Q: The target is a DinB superfamily protein from Corynebacterium.

Target sequence: MNTTAFITDLADRAEFSLNQIRDFTPAEFNAHPQMHPNSAAWLLWHTGREMDAQLAALSDHEEVWTAEGFQKRFGLGELGDSFGYGHSQDEARSIQIEDQQGLTEYVRATIAEVKKRADQWEKKDWEEVIDTYNGEDITRAVRVTSLLIDAIEHLAQVNYIAGCKDFG

Starting minibinder: SALAFFRFQRILASVSPDLTKRFREVLRLIFRKKILDSEEAEEIAREHFNDEETEKLLQLFSLIRNGFGSQFQPFFQQ

Predicted structure:
Amino acid sequence: MNTTAFITDLADRAEFSLNQIRDFTPAEFNAHPQMHPNSAAWLLWHTGREMDAQLAALSDHEEVWTAEGFQKRFGLGELGDSFGYGHSQDEARSIQIEDQQGLTEYVRATIAEVKKRADQWEKKDWEEVIDTYNGEDITRAVRVTSLLIDAIEHLAQVNYIAGCKDFG
Amino acid sequence: SALAFFRFQRILASVSPDLTKRFREVLRLIFRKKILDSEEAEEIAREHFNDEETEKLLQLFSLIRNGFGSQFQPFFQQ
Repeated sequence: MNTTAFITDLADRAEFSLNQIRDFTPAEFNAHPQMHPNSAAWLLWHTGREMDAQLAALSDHEEVWTAEGFQKRFGLGELGDSFGYGHSQDEARSIQIEDQQGLTEYVRATIAEVKKRADQWEKKDWEEVIDTYNGEDITRAVRVTSLLIDAIEHLAQVNYIAGCKDFG
Repeated sequence: SALAFFRFQRILASVSPDLTKRFREVLRLIFRKKILDSEEAEEIAREHFNDEETEKLLQLFSLIRNGFGSQFQPFFQQ
């Protein structure tokens, strides 16, 4: 299996997990099960933001967030325009989004952008060292794998919350 | 990766709890500004820390940036 095919398979699995998320009420979507600061809304927002920002940095392109009007549509301010790394409990709780359909559209568009870029990369592009960490080379392939696995993990968390019965 | 998480914890074990709190706040600032570049992160770090502390903060920054985000959320949500 070549790298593009492997990455596309991971992206398809992320998209499948996204499509399995049931409709929440706005109260459920922004609830904090077991008082956890990361709501379903936060997790889905973070999923899109972490993929989008990291992919844009790898390809020197404009984020889907701005290019496709999602930043303006959600109007979340500086906290929402970041990607959630470093959020305190209060900052995570301040991310409240009632438009689950819009956020799902954003995440889907971001996954589509990952697949589009993967189709444009050849073996040499995937093997390119894009960072060095503790004397270890980090390739484009490793970075793109990492952002997709992070997304799959967060989408699993959203689907776990979707199965809960006692929130809100 | 799992190795990244262990290295992260080892760095934190090498510093005082007070320095850990200061690292957390500066890392929050860096990520809030959407800084993914080590050179920009270093500029901010040197405003708050000496040379040795700056080196440790940049190692934490690199581990977070190159790891799985879910592993590091508990560090920030304290």

A: The structures and binding effects here are model predictions, and experiments might show otherwise.

Q: With the starting design as the reference, what does R65H/F76S do?

A: Binder R65, in helix 4, sits near the like-charged target R143, and F76, in helix 5, rests on target G86. The pair is predicted to be very harmful. No reliable binding pose emerges, so neither change can be singled out.

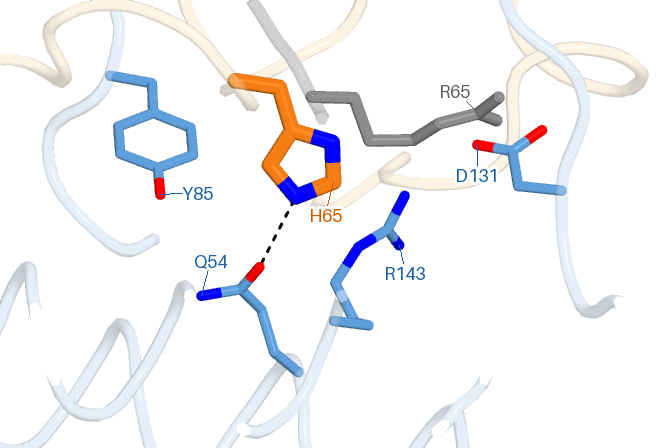
R65H, with the old side chain in gray, the new in orange and target Q54, D131 and R143 in blue. Here and below, any dashes link polar atoms that lie close in one sampled model; the discussion ignores those that don't recur across predictions.

Q: What about F68G/G69E?

A: In this binder loop, F68 touches target S146 and I149, while the G69 backbone hydrogen-bonds to target D150. Predicted affinity falls. G68 makes little contact, and although E69 bonds to target H46, it lies near the acidic E50 and D150. Lost packing and repulsion may both contribute.

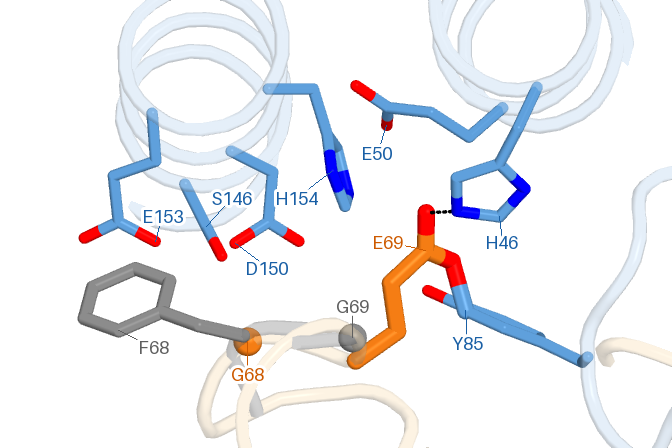
F68G/G69E with target H46, E50, S146 and D150.

Q: How does L36E/Q77N fare?

A: Binder loop residue L36 lies against target F83, and Q77, near the C-terminus, touches target P37 and hydrogen-bonds to N38 and Q89. The variant is predicted to be severely damaging. Its placement is uncertain; charge at a nonpolar contact or a shorter amide could be responsible.

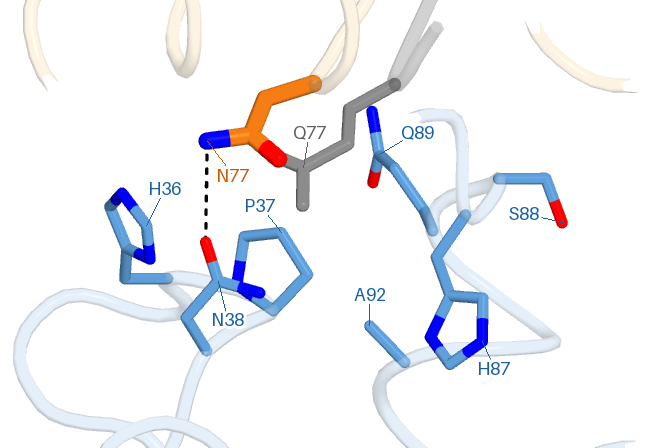
Q77N with target P37, N38 and Q89.

Q: And R7L/R32L/L36V?

A: Binder R7, in helix 1, grazes the target around N134. R32, in helix 2, meets target E78 and forms a salt bridge with E91, while binder L36 touches target F83. Predicted affinity drops. L7 has no stable contact, and L32 and V36 still reach target E78 and F83, so the missing salt bridge is a plausible cause.

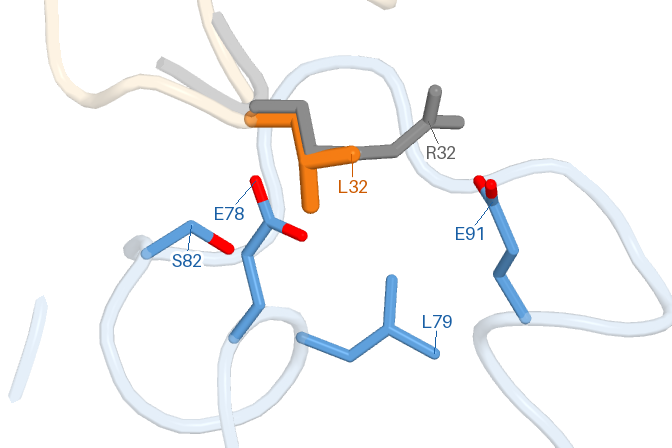
R32L with target E78, L79 and E91.

Q: What happens with F68L/Q73L?

A: Binder F68 contacts target S146 and I149, and Q73, in helix 5, bonds to target N38 and touches W42. This is predicted to be helpful and becomes the reference. L68 only brushes target Y85 and D150, but L73 nestles against target W42 and Y85. Leucine probably suits those aromatic rings, though its effect is not isolated. Binder Q77 loses its backbone bond to target Q89.

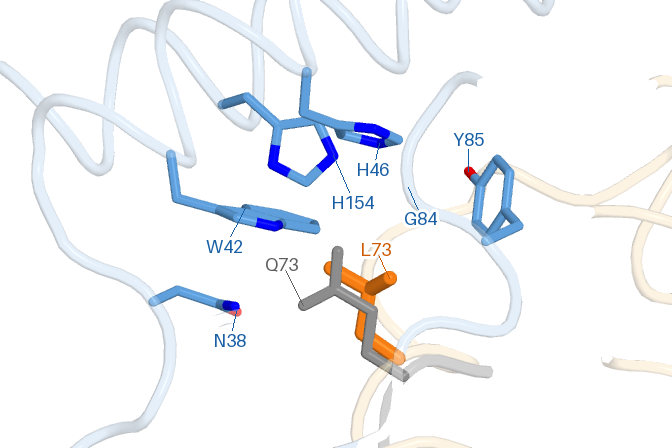
Q73L with target N38, W42 and Y85.

Q: What does S38R/F76S do from there?

A: Binder S38, in helix 3, scarcely reaches target D131, and F76 covers target G86. Predicted affinity falls sharply, with no dependable pose. Both variants containing F76S have done badly, which suggests the ring matters.

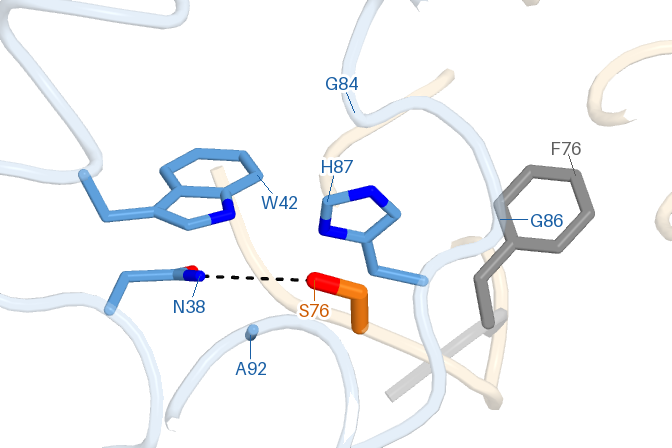
F76S with target W42, G86 and H87.

Q: How about K34R/G67Y/Q78M?

A: Binder loop residue K34 pairs with target E63, near R49 and against S82. Binder G67, in helix 4, and the terminal Q78 lightly touch target S146 and Q89, respectively. The changes are predicted to be tolerated, with no clear gain, and are not kept. R34 retains the salt bridge and bonds to the target D81 backbone, Y67 meets target I138, and M78 has no lasting contact. Extra contacts need not improve a design.

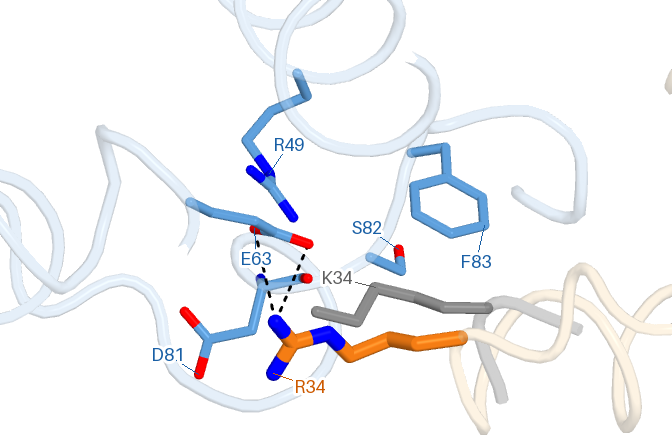
K34R with target R49, E63 and D81.

Q: What comes of F76H/Q77M?

A: Binder F76 sits on target G86, while Q77 touches target P37 and S88 and bonds to N38. The combination is predicted to be highly damaging, and no trustworthy pose results. Histidine is more polar than phenylalanine, and methionine cannot replace an amide's hydrogen bonding, so either could be at fault.

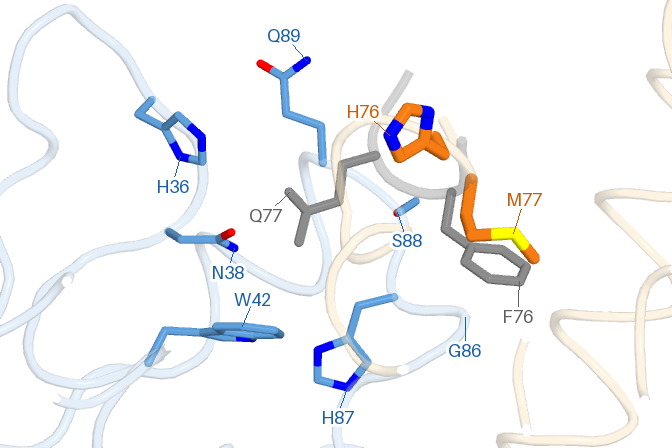
F76H/Q77M laid onto the reference pose, with target N38, G86 and S88.

Q: And Q59V/P74E?

A: Binder Q59, in helix 4, skims target Y133 and N134, and P74, in helix 5, has no consistent partner. Predicted affinity rises, making this the reference. Neither new side chain holds a steady target contact, so direct contacts do not explain the gain. Helix 4 may settle differently: binder L63 and N66 now meet target Y133 in place of binder L58, and I64 reaches target Y85.

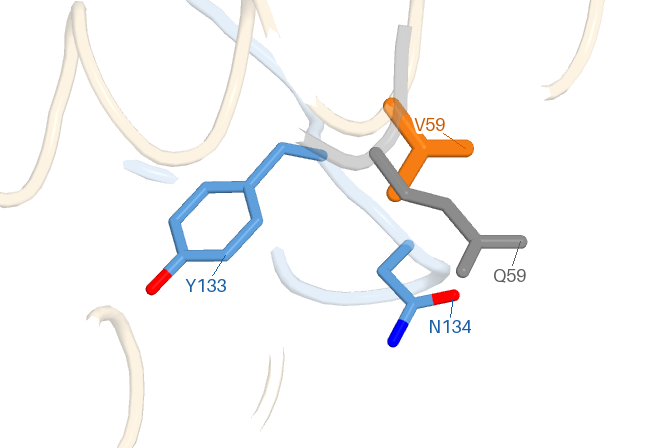
Q59V with target Y133 and N134.

Q: What is the effect of F31K/N66Q?

A: Binder F31, in helix 2, lies against target F83 and Y85. N66, in helix 4, bonds to target D131 and R143 and touches Y133 and I138. Predicted affinity falls steeply, and the binder cannot be placed with confidence. Lysine may suit the aromatic patch poorly, or the longer amide may upset those bonds.

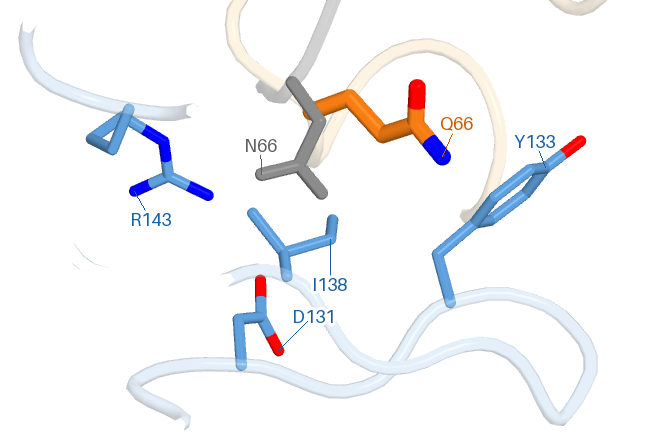
N66Q with target D131, Y133, I138 and R143.

Q: How does K34G/L36T/S70F do?

A: Binder K34 pairs with target E63 and, like binder L36, touches target F83. S70, in helix 5, bonds to target Q157. The set is predicted to be very harmful. G34 and T36 hardly reach the target, and F70 trades the hydrogen bond for packing against target H36 and Q157. The loop's lost grip probably contributes.

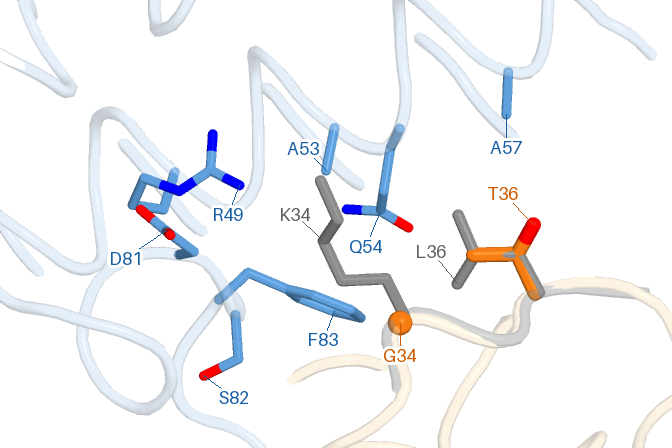
K34G/L36T with target A57, S82 and F83.

Q: What about R65Q/F76S?

A: Binder R65 now bonds to target Q54 while pressing against R143, and binder F76 covers target Y85 and G86. There is a large fall in predicted affinity. The pose shifts, with Q65 still on target R143 but S76 only grazing target G86 and H87. Removing the ring again looks costly.

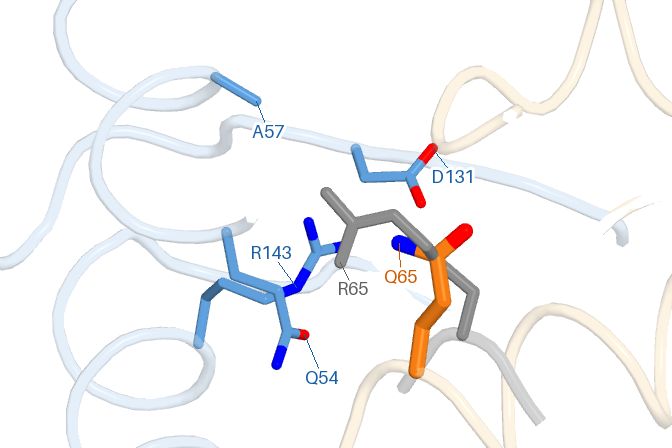
R65Q with target Q54, D131 and R143.

Q: And S38Q/R65Q/N66D?

A: Binder S38 brushes target D131, R65 contacts target Q54 and R143, and N66 bonds to target D131 and R143. This variant is predicted to be advantageous and becomes the reference. Q38 stays peripheral, Q65 rests on target R143, and D66 bonds to target Y133 and, through its backbone, to S146. Less positive charge near target R143 may help, although no change is isolated. The result also points to F76S as the likelier problem in R65Q/F76S.

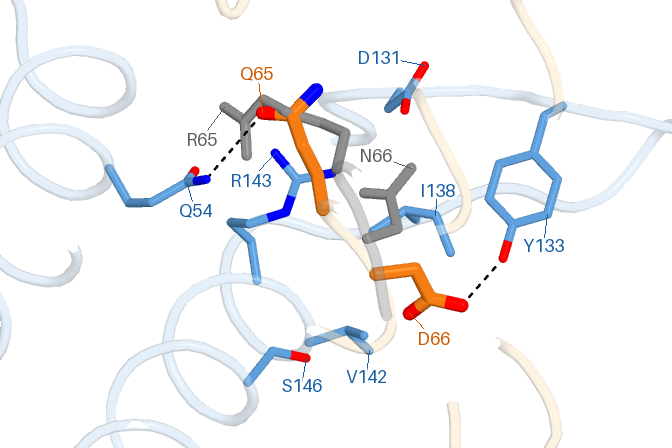
R65Q/N66D with target Y133, R143 and S146.

Q: What does R28Y/L68K/L73Y do?

A: Binder R28, in helix 2, bonds to the target G86 backbone. L68 now sits among target Y85, S146, L147 and D150, and L73 against target W42, H46 and Y85. The changes are predicted to be severely damaging, leaving no credible pose. A lost bond, buried charge or crowding could each be the reason.

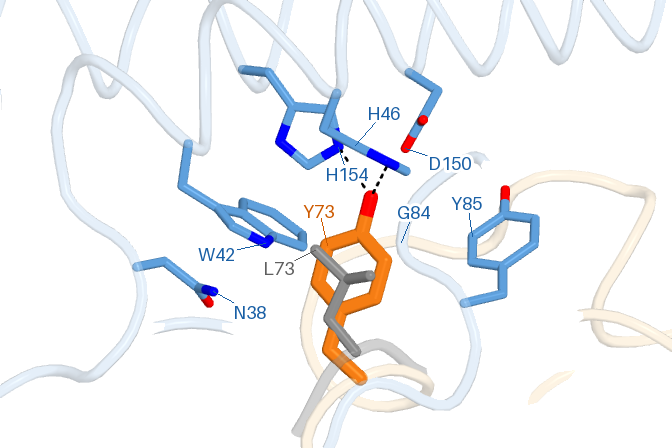
L73Y with target W42, H46 and Y85.

Q: How does F31K/L36F turn out?

A: Binder F31 touches target F83 and Y85, and L36 fits against target A53, Q54, A57 and F83. Predicted affinity falls greatly. K31 keeps only target Y85, and F36 loses target A53. As with the earlier F31K variant, losing aromatic packing is a likely cost, though extra bulk in the loop may add to it.

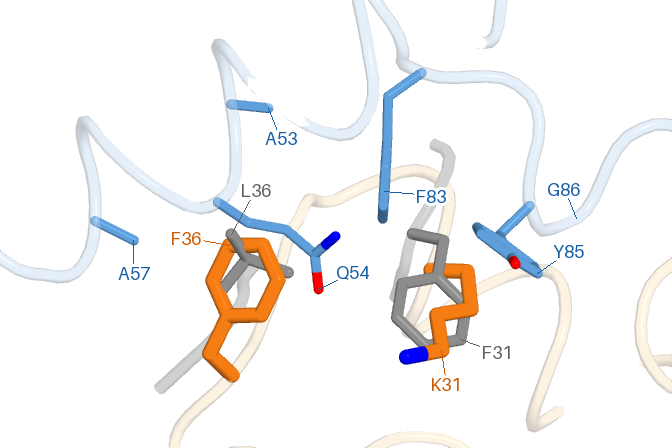
F31K/L36F with target A53, A57, F83 and Y85.

Q: What happens with L68F/Q77M?

A: Binder L68 contacts target Y85, S146, L147 and D150, and Q77 touches target P37 and bonds to N38. The pair is predicted to be strongly harmful. F68 rests on target I149 instead, and M77 gains contacts with target H87 and Q89 but loses the N38 bond. Binder G69 and F72 also let go of target Y85, suggesting a poorer fit around that tyrosine.

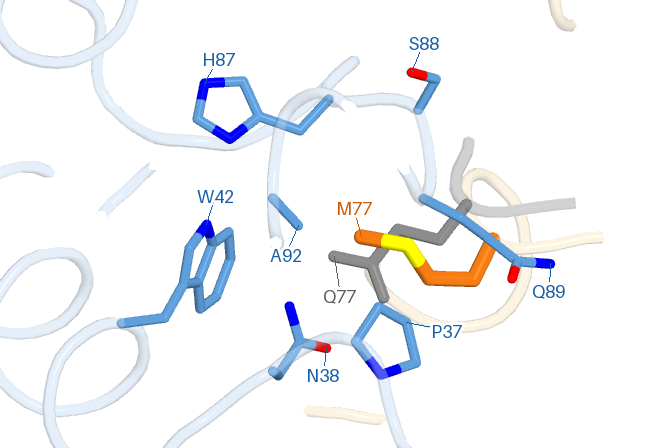
Q77M with target P37, N38, H87 and Q89.

Q: And R32L/Q77T?

A: Binder R32 lies along target E78 and L79 and pairs with E91, while binder Q77 bonds to target N38. Predicted affinity falls. L32 makes only glancing contacts, and T77 touches target Q89. Losing both polar links probably hurts, even though binder R28 takes over the salt bridge to target E91.

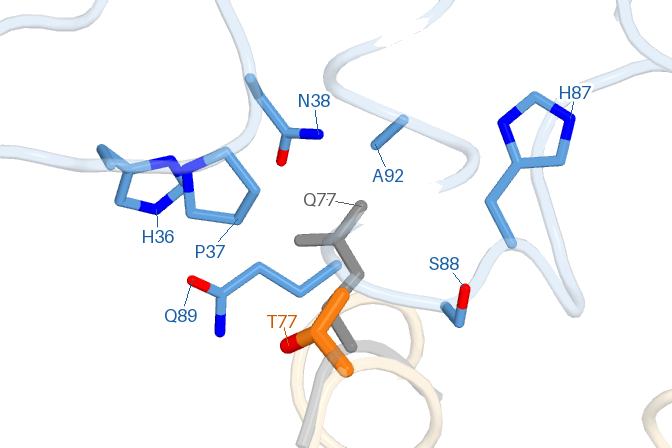
Q77T with target P37, N38 and Q89.

Q: What about L68H/L73F/F76V?

A: All three binder residues touch target Y85, with L73 also on target W42 and H46, and F76 on target G86. The variant is predicted to be very damaging. H68 makes only faint contacts, F73 meets target W42 and H154, and V76 retains target G86. None still lies against target Y85, which may explain the loss.

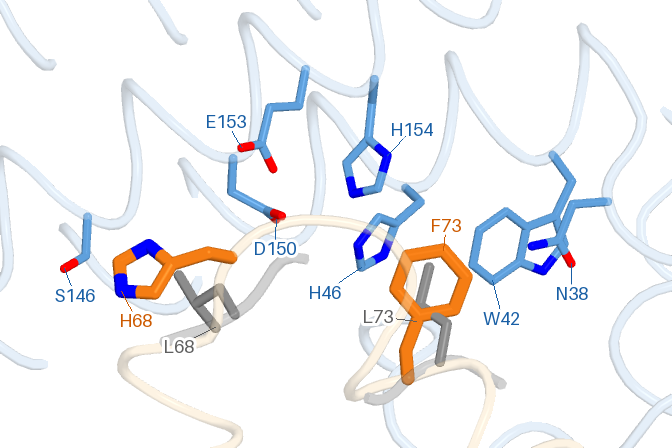
L68H/L73F with target W42, H46, D150 and H154.

Q: Which design is best overall?

A: It is the reference carrying F68L/Q73L, Q59V/P74E and S38Q/R65Q/N66D. Its predicted affinity is far above that of the start, and its interface is modelled with confidence.

Final sequence: SALAFFRFQRILASVSPDLTKRFREVLRLIFRKKILDQEEAEEIAREHFNDEETEKLLVLFSLIQDGLGSQFLEFFQQ

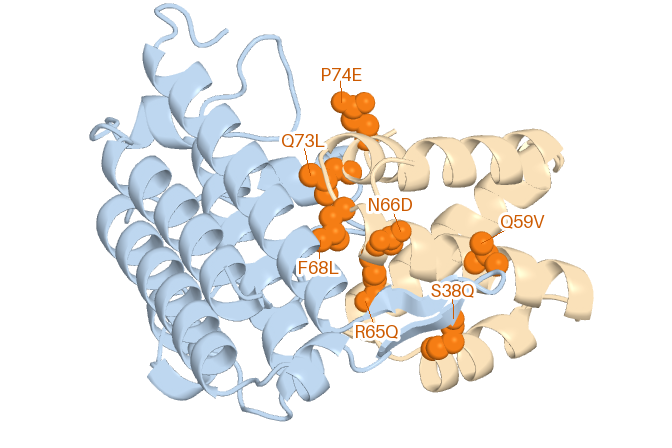
The final complex, with the target in pale blue, the binder in pale orange and side chains that differ from the start as orange spheres.

Q: What does this target want from a binder?

A: Because changes come in groups, individual preferences are inferences. The predictions chiefly favor nonpolar packing around target F83, Y85, G86 and W42, supplied by phenylalanines at binder positions 31 and 76 and leucines at 36, 68 and 73.

Around that patch, they favor polar partners: binder R32 for target E91, lysine or arginine at 34 for target E63, and Q77 for target N38. Near target R143 and Y133, they prefer a neutral Q65 together with an acidic D66 on the binder.

They argue against removing either phenylalanine ring, replacing those leucines with charged or aromatic residues, or placing an acid at binder position 69, beside target E50 and D150. Every variant that replaces binder F31, F76 or Q77 has lower predicted affinity.